# An antibody interface on a Streptomyces peptidoglycan-binding protein

The target is a peptidoglycan-binding protein from an unclassified Streptomyces, and the sequence used here may be just one domain of it. The site is a largely helical surface with short adjoining loops, and the binder is an antibody Fv. All structures here are computer models, and every effect on binding is predicted from them rather than measured.

Target sequence: MLSVGSRGPDVVDLQQRLQGIGLYTGAADGYFDVSLQTALRRYQTARNIPQEDGAYGPLTRVVLTAETG

Starting antibody: VH: QVQLVQSGAEVKKPGASVKVSCKASGYTFIVSDISWVRQAPGQGIEWMGWINPVTGSTNYAQKVQGRVTMTTDRSTSTAYMDLRSLRSDDTAVYYCARVHYDHSPGDYYYGYLDVWGQGTTVTVSS VL: DVVMTQSPLSLPVTLGQPASISCRSSQSLLDSDGIIYFNWFQQRPGQSPRRLIYKASIRASGVPDRFSGSGSGTDFTLKISRVEAEDVGFYYCMQVLERPYTFGGGTKVEIK

Here is the predicted structure of the unmutated complex.
């Protein structure tokens, strides 16, 4: 599960996927900051995923990767 | 070719339950949520809730909270809406609709009901 | 919940003449991202609703250019520049800013 303060290539992948659907406008720099968390919460609200609010876990990953392929 | 096909009309007595089905075809079922709405005779459209077919997570309108259960079966690409403790004011046409998200920059929040089922008339009378 | 109020409830029109339908929301539908979370739907007699206008002013695919939408914030208008017989039916506004998504009460367009 990724959250604020997480770093690495999995964060880059998340950033790029949220950029691709227009929810994240920051750099895909591999650092999970508050702006990424805000974008992720917007996605989770839109897709009705309250279980992982602001964190990137298995439920959000399955939905986001299915949508963004 | 995207299509939502609903089960047939139902006549029920007060206190009974009804379960309406909505079979999806022409797209990958898990990439879009399913919303349910209803339209009483001579009335406007009322949103009842939606379901994420991947997670099973639901969001229900307060008016039907506690009486409604929405589910999906991914193996048959079918959504279901079960409404319990029926009252005469539940008489309506019930629609399922696909929630579509625009992937254009700046448009993602824009969830809209792009494909609708044909409707299922539920009549509740004694 | 966001309340959507349509007027008029009934709109008798003459073929070939303009028609105008109003919708007001209980809160602004213009979000901080600059997007207006407002739709118009058309429901012809005996049919399911179909999307007509999204983002307040953008026509959905296949919608004739005689339909136009305008407004921002809380006040929105749907216009038909020249009403045709096929335009008979109900028109609904919808907000998609906040859950639960809510619809206006509808406007019946009929030929007089």
């Amino acid at each position: 599960m990724l959250s604020v303060g997480s770093r690495g290539p999995d964060v880059v992948d998340l950033q790029q996927r949220l950029q691709g659907i227009g929810l994240y406008t920051g750099a895909a720099d591999g650092y999970f900051d508050v702006s990424l968390q805000t974008a992720l919460r917007r996605y989770q609200t839109a897709r009705n995923i309250p279980q992982e609010d602001g964190a990137y876990g298995p439920l959000t990953r399955v939905v986001l990767t299915a949508e963004t392929g | 070719q995207v299509q939502l096909v609903q089960s047939g009309a139902e006549v029920k007595k007060p206190g009974a339950s009804v379960k309406v089905s909505c079979k999806a075809s022409g797209y990958t079922f898990i990439v879009s949520d399913i919303s349910w709405v209803r339209q009483a005779p001579g009335q406007g459209i009322e949103w009842m809730g939606w379901i994420n077919p991947v997670t099973g997570s639901t969001n229900y309108a307060q008016k039907v909270q506690g009486r409604v259960t929405m589910t999906t079966d991914r193996s048959t690409s079918t959504a279901y809406m079960d409404l319990r403790s029926l009252r005469s004011d539940d008489t309506a046409v019930y629609y399922c609709a696909r929630v579509h998200y625009d992937h254009s920059p700046g448009d993602y929040y824009y969830g809209y009901l792009d494909v609708w089922g044909q409707g299922t008339t539920v009549t509740v009378s004694s | 919940d966001v309340v959507m109020t349509q007027s008029p409830l009934s709109l008798p029109v003459t073929l070939g003449q303009p028609a105008s339908i109003s919708c007001r929301s209980s809160q602004s539908l213009l979000d901080s991202d600059g997007i207006i979370y407002f739709n118009w739907f058309q429901q012809r007699p005996g049919q399911s609703p179909r999307r007509l206008i999204y983002k307040a002013s953008i026509r959905a695919s296949g919608v004739p250019d005689r339909f136009s939408g305008s407004g921002s914030g809380t006040d929105f208008t749907l216009k038909i520049s020249r009403v045709e017989a096929e335009d008979v039916g109900f028109y609904y506004c919808m907000q998609v800013l906040e859950r639960p998504y809510t619809f206006g009460g509808g406007t019946k367009v009929e030929i007089k």

Residues are numbered sequentially along each chain, not by an antibody scheme. On the target, one helical stretch presents R42, Y43, T45, A46 and R47, followed by a loop carrying N48 and I49. Helical residues L59, V62, V63, A66 and E67 lie alongside, and I21, G22 and L23 form another edge. Each variant is compared with the parent sequence, the best design up to that point.

## CDR-H3 and the surface around target R47

Heavy-chain Y101L, in CDR-H3, is predicted to be damaging. The tyrosine hydrogen-bonds to the backbone of target A46 and lies against A46 and R47. Leucine has neither a ring nor a polar group, which may matter here, but the variant cannot be placed reliably on the target, so its contacts are unknown.

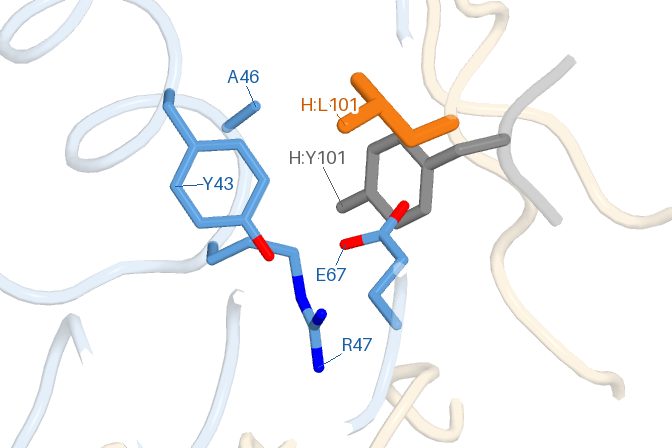
Heavy-chain Y101L beside target A46 and R47, with the old side chain gray, the new one orange and target residues blue. Only one of the repeated predictions is pictured each time, with dashes for its possible hydrogen bonds; the text goes by what most predictions agree on, which may be fewer bonds.

Heavy-chain N52E with Y108H ranks lower. In CDR-H2, N52 hydrogen-bonds to the backbone of target R47, while in CDR-H3, Y108 covers target I21, L23 and Y43 and hydrogen-bonds to E67. Glutamate is longer than asparagine and cannot donate to a backbone carbonyl, and histidine offers less nonpolar surface than tyrosine. The binding mode becomes uncertain, and either change could be responsible.

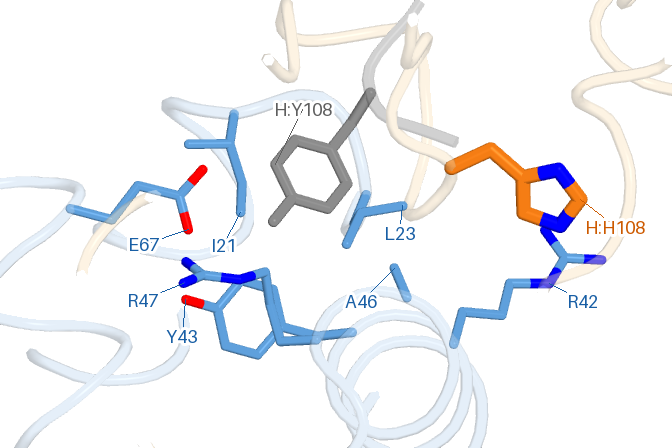
Heavy-chain Y108H laid onto the earlier design's pose, near target I21, L23, Y43 and E67.

Predicted affinity falls with heavy-chain H103R and Y109D, both in CDR-H3. H103 rests against target I21 and hydrogen-bonds to E67, and Y109 leans on target L23. Arginine might seem a natural partner for E67, but the pair yields no dependable model of the complex. Extra length at 103 or a charge beside L23 could account for this.

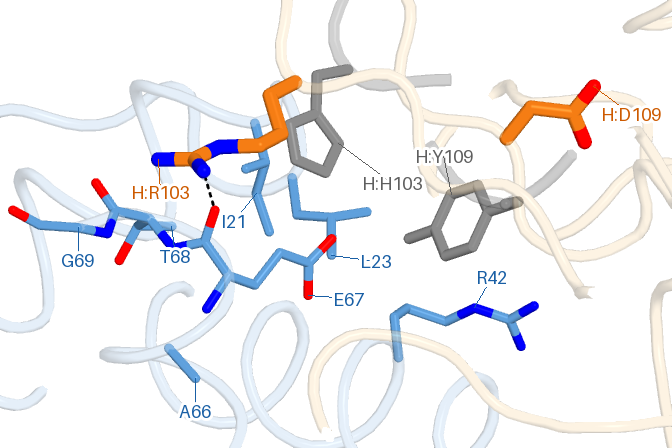
Heavy-chain H103R and Y109D near target I21, L23, R42 and E67.

Heavy-chain D33F, in CDR-H1, is predicted to be deleterious. The aspartate forms a salt bridge with target R47, which phenylalanine cannot replace, and the antibody no longer settles into a clear position. Since this mutation stands alone, it suggests that R47 is better met by a small acidic partner than by a bulky ring.

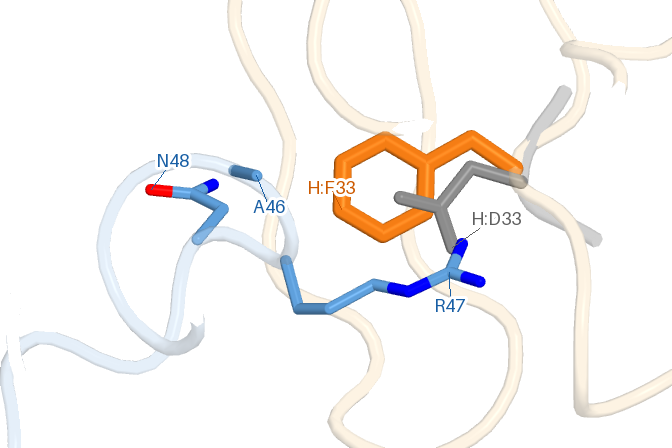
Heavy-chain D33F near target A46, R47 and N48.

Heavy-chain V54S with Y101V is predicted to be tolerated, ranking about level with the parent sequence. In CDR-H2, V54 contacts target V62 and V63, and serine keeps only V63. Valine at 101 gives up the tyrosine's contacts with target A46 and R47 and merely grazes E67. The tyrosine is thus not indispensable, and the contacts do not explain why this pair fares better than leucine alone.

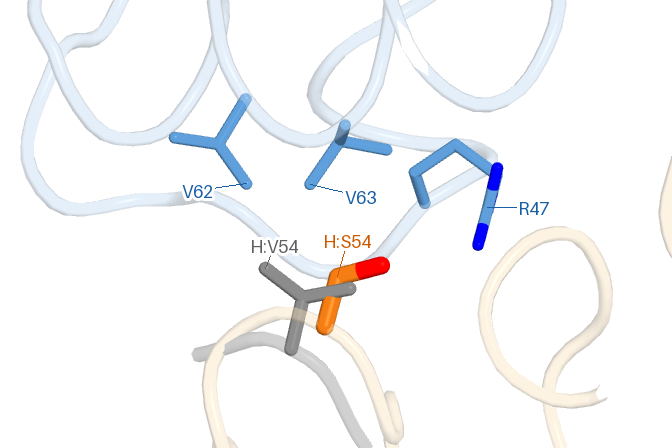
Heavy-chain V54S near target R47, V62 and V63.

For heavy-chain Y101L with Y108N, the predicted effect is negative. Both CDR-H3 rings are removed, one from target A46 and R47 and the other from the patch around I21, L23 and Y43, and no trustworthy arrangement emerges. Y101L is already unfavorable alone, so little can be concluded about the asparagine.

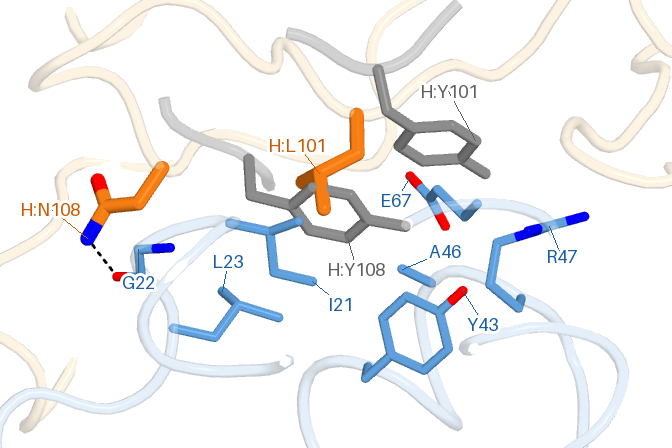
Heavy-chain Y108N and Y101L near target I21, L23, Y43, A46, R47 and E67.

Heavy-chain Y101L with G106P ranks lower. G106, also in CDR-H3, only brushes target G22, and proline would restrict the loop's backbone there. The placement is again unresolved. Proline does not rescue the leucine, but whether it does harm of its own is unclear.

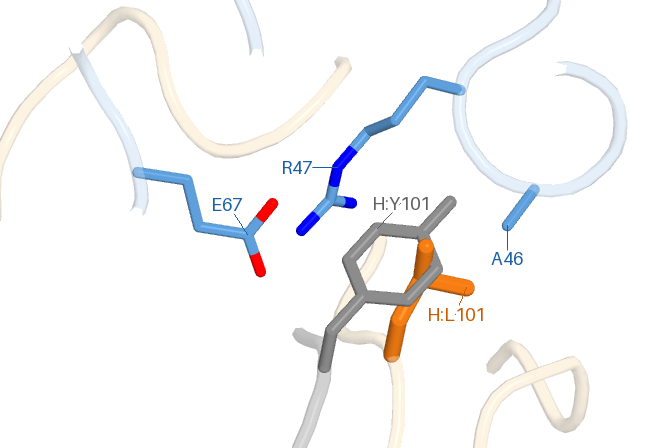
Heavy-chain Y101L near target A46, R47 and E67.

Heavy-chain Y109T with light-chain R99K is predicted to be neutral. Position 109 trades its contact with target L23 for one with R42. In CDR-L3, R99 hydrogen-bonds to the backbone of target T45, whereas lysine keeps the charge but hardly reaches that residue. Both positions appear to allow some latitude, although opposing effects could be cancelling.

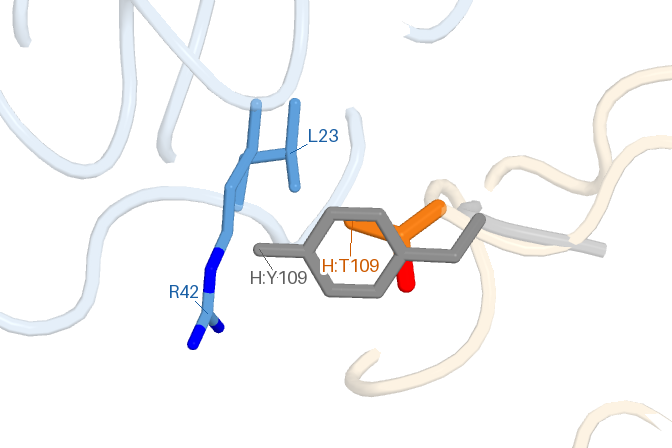
Heavy-chain Y109T near target L23 and R42.

## CDR-H2, CDR-H3 and their nonpolar partners

Heavy-chain V54P with S57A, both in CDR-H2, is predicted to be damaging. V54 sits against target V62 and V63, and S57 hydrogen-bonds to target Q51. Proline may distort the turn, and alanine removes the bonding hydroxyl. With no credible model of the bound variant, these possibilities cannot be separated.

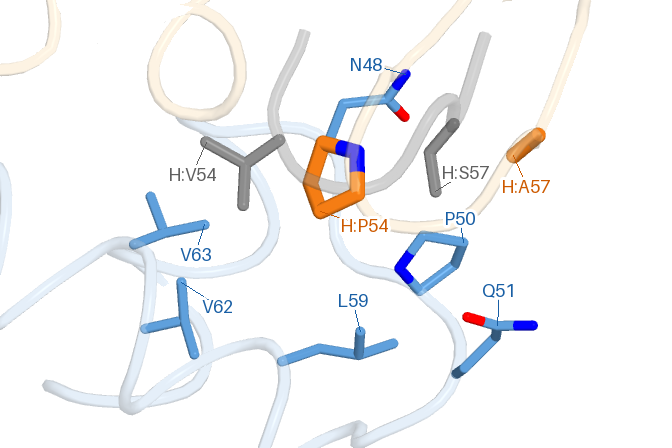
Heavy-chain V54P and S57A near target Q51, L59, V62 and V63.

Predicted affinity falls for heavy-chain N52Y with V54M. A large ring replaces the amide that bonds to the backbone of target R47, and a longer chain replaces the valine facing V62 and V63. Crowding of CDR-H2 is a plausible cause, though the geometry is too uncertain to show it.

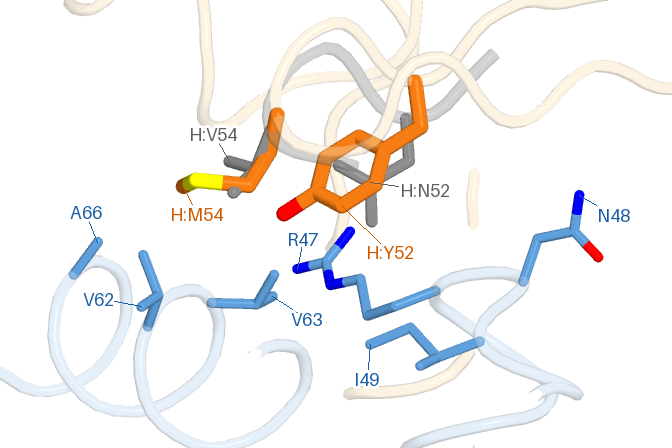
Heavy-chain N52Y and V54M near target R47, N48, V62 and V63.

Heavy-chain Y108G is predicted to be tolerated, with essentially no change in rank. The tyrosine's contacts with target I21, L23, Y43 and E67 disappear, and glycine makes no lasting contact in their place. The contacts do not explain this result. A side chain can cover much of a site and still add little to predicted affinity, so the earlier losses involving Y108 may owe more to the accompanying mutations.

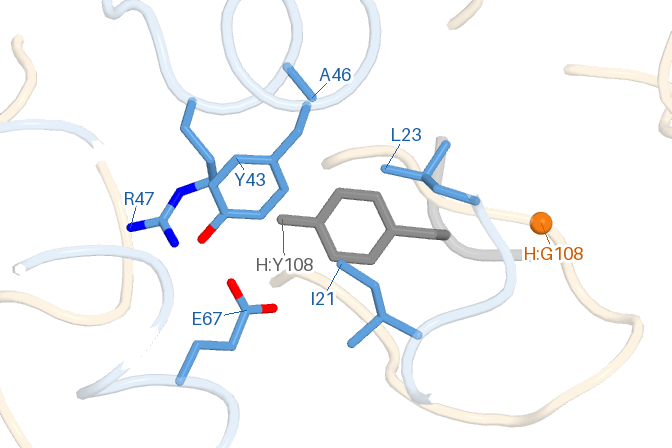
Heavy-chain Y108G near target I21, L23, Y43 and E67.

Heavy-chain T55I, in CDR-H2, is predicted to be advantageous. Threonine contacts target L59, whereas isoleucine lies against I49 and V63, and nearby heavy-chain S57 gains a hydrogen bond to the backbone of target N48. Isoleucine keeps threonine's beta branch but exchanges the hydroxyl for hydrocarbon, which probably suits this nonpolar patch. The variant becomes the parent sequence.

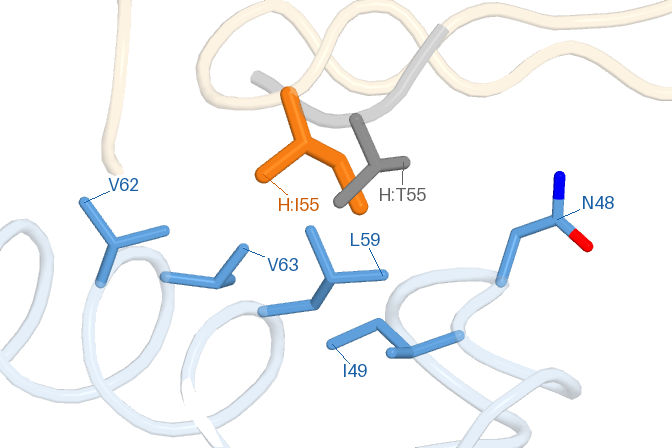
Heavy-chain T55I near target I49, L59 and V63.

Heavy-chain I55L ranks lower than this new parent sequence. Leucine keeps target V63 but loses I49. The S57 bond to the backbone of target N48 also goes, as do the contacts of heavy-chain W50 with target R47 and N48. Because the two side chains are isomers, shape seems to matter here as well as hydrophobicity. Isoleucine stays.

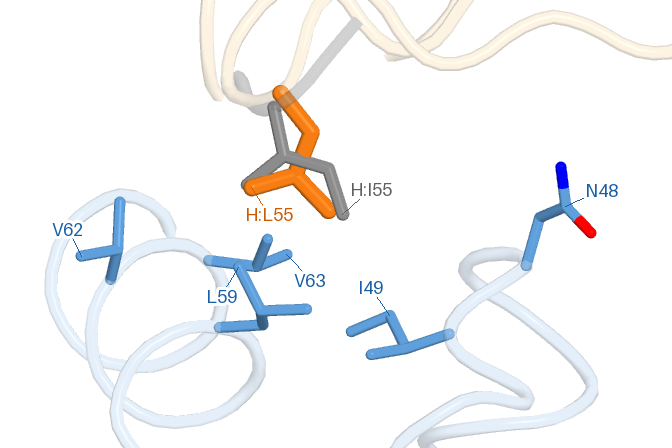
Heavy-chain I55L near target N48, I49 and V63.

Heavy-chain N52D with Y110F is predicted to be strongly deleterious. Aspartate matches asparagine in size but lacks the amide donor that could serve the backbone of target R47. In CDR-H3, Y110 contacts target A46, and phenylalanine removes its hydroxyl. Despite these modest changes, the complex has no well-defined pose. Every replacement of N52 accompanies a loss, which suggests a role for the amide, although none is tested alone.

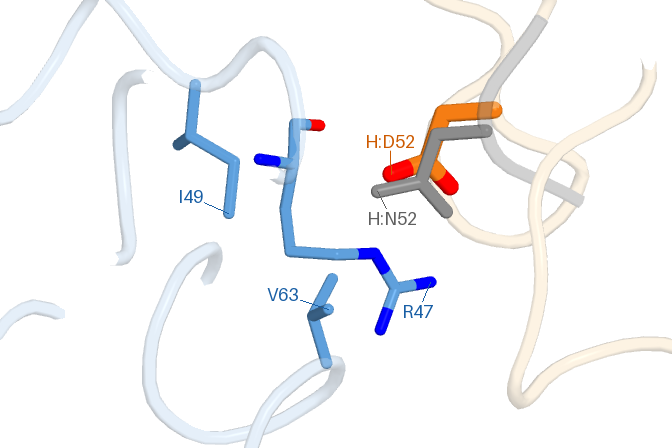
Heavy-chain N52D near target R47, I49 and V63.

## CDR-H1 and the neighboring loops

Predicted affinity rises with heavy-chain V31K and D107S. In CDR-H1, V31 contacts target E67, while lysine only skims R47, A66 and E67. Position 107, in CDR-H3, lightly touches target G22 both before and after. Heavy-chain Y108 regains contact with target E67, and W50 loses R47 and N48. Adding a positive charge and removing a negative one may suit the surroundings of E67, but no new salt bridge appears and neither mutation is isolated. Both enter the parent sequence.

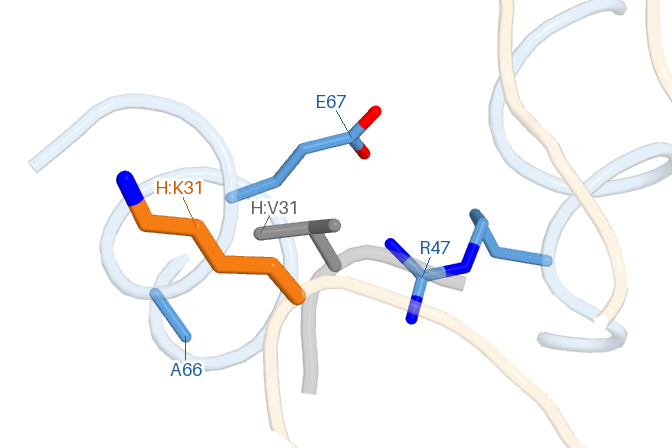
Heavy-chain V31K near target R47, A66 and E67.

Heavy-chain I30G with Y110R is predicted to be beneficial. In CDR-H1, I30 contacts target A66, whereas glycine hydrogen-bonds through its backbone to R47. Arginine at 110 retains the tyrosine's contact with target A46. Elsewhere, heavy-chain K31 settles against target E67, heavy-chain S57 adds a bond to the N48 side chain, and light-chain R99 bonds to the backbone of target A46. Removing the isoleucine may let the loop approach more closely, although the gain belongs to the pair, and both are carried forward.

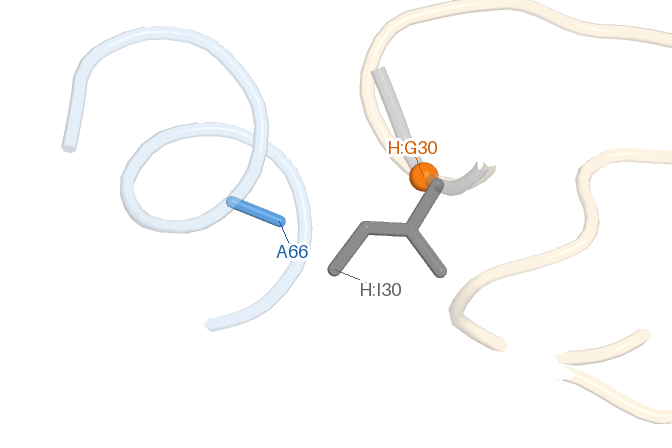
Heavy-chain I30G near target A66.

For heavy-chain V54L with S57F, the predicted effect is strongly negative. V54 by now contacts target V62, V63 and A66, and leucine keeps only V62. Phenylalanine exchanges the serine's hydrogen bonds to target N48 for contact with Q51 and L59. In CDR-H1, G30 loses its bond to target R47, K31 leaves E67, and D33 no longer lies snugly against R47. The added bulk in CDR-H2 probably shifts the neighboring loop as well.

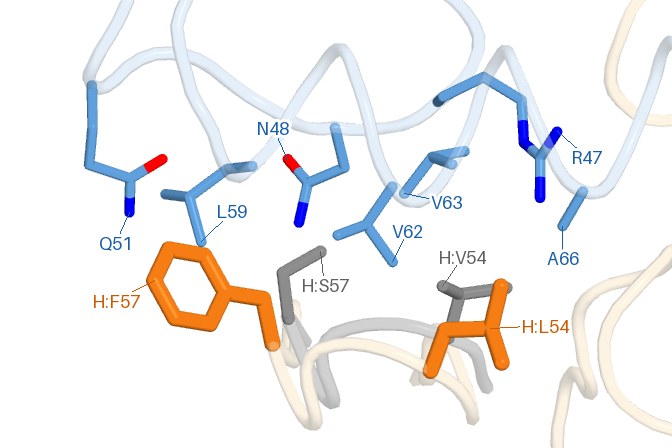
Heavy-chain V54L and S57F near target N48, Q51, L59, V62 and V63.

Heavy-chain S104E with R110Y, both in CDR-H3, ranks lower. Local contacts hardly change: position 104 still grazes target I21 and G22, and the restored tyrosine still meets A46. Yet heavy-chain G30, K31 and D33 suffer the same losses as in the preceding variant. The pair makes CDR-H3 more negative, which may be unfavorable near target E67, but the contacts do not reveal which mutation disturbs CDR-H1.

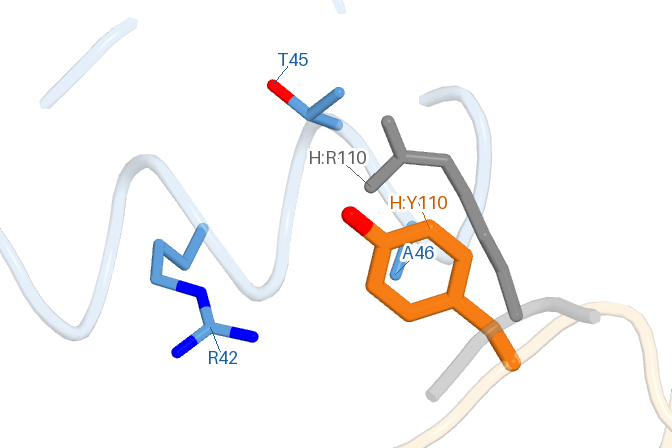
Heavy-chain R110Y near target R42, T45 and A46.

## The whole interface

The best design carries heavy-chain I30G, V31K, T55I, D107S and Y110R, with the light chain unchanged. It ranks far higher than the starting antibody in predicted affinity, and its interface is modelled with confidence.

Final antibody: VH: QVQLVQSGAEVKKPGASVKVSCKASGYTFGKSDISWVRQAPGQGIEWMGWINPVIGSTNYAQKVQGRVTMTTDRSTSTAYMDLRSLRSDDTAVYYCARVHYDHSPGSYYRGYLDVWGQGTTVTVSS VL: DVVMTQSPLSLPVTLGQPASISCRSSQSLLDSDGIIYFNWFQQRPGQSPRRLIYKASIRASGVPDRFSGSGSGTDFTLKISRVEAEDVGFYYCMQVLERPYTFGGGTKVEIK

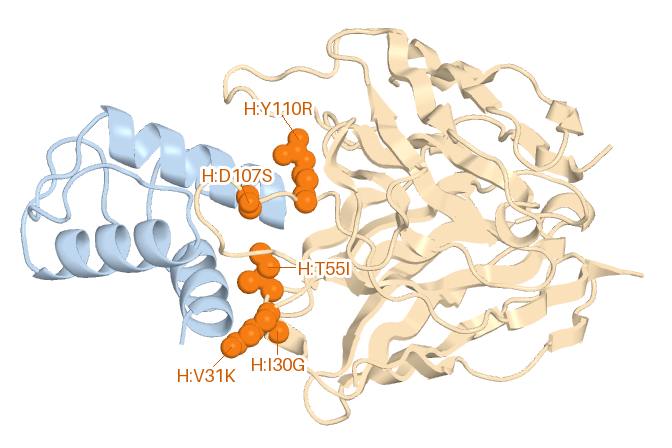
The final complex, with the target pale blue, the binder pale orange and side chains that differ from the start shown as orange spheres.

The predictions favor a binder organized around target R47, with aspartate at heavy-chain 33 for the salt bridge, asparagine at 52 for the target backbone, and a backbone hydrogen bond from glycine at 30. The neighboring target residues are met by polar groups: heavy-chain S57 bonds to N48, heavy-chain Y101 to the A46 backbone, and light-chain R99 to the backbone of T45 and A46.

The nonpolar patch of target I49, L59, V62, V63 and A66 is best served by beta-branched side chains, isoleucine at heavy-chain 55 and valine at 54, although serine at 54 is tolerated in one pairing. Around target E67, the predictions favor keeping heavy-chain H103 and lean toward a more positive binder, with K31, S107 and R110, each supported only as part of a pair. Heavy-chain Y108 covers a broad area but appears dispensable in the starting design.

The clearest choices to avoid are phenylalanine at heavy-chain 33 and leucine at 55 or 101, each predicted to weaken binding on its own. The paired variants also argue against replacing N52, adding bulk at 54 and 57, or introducing acidic residues into CDR-H3.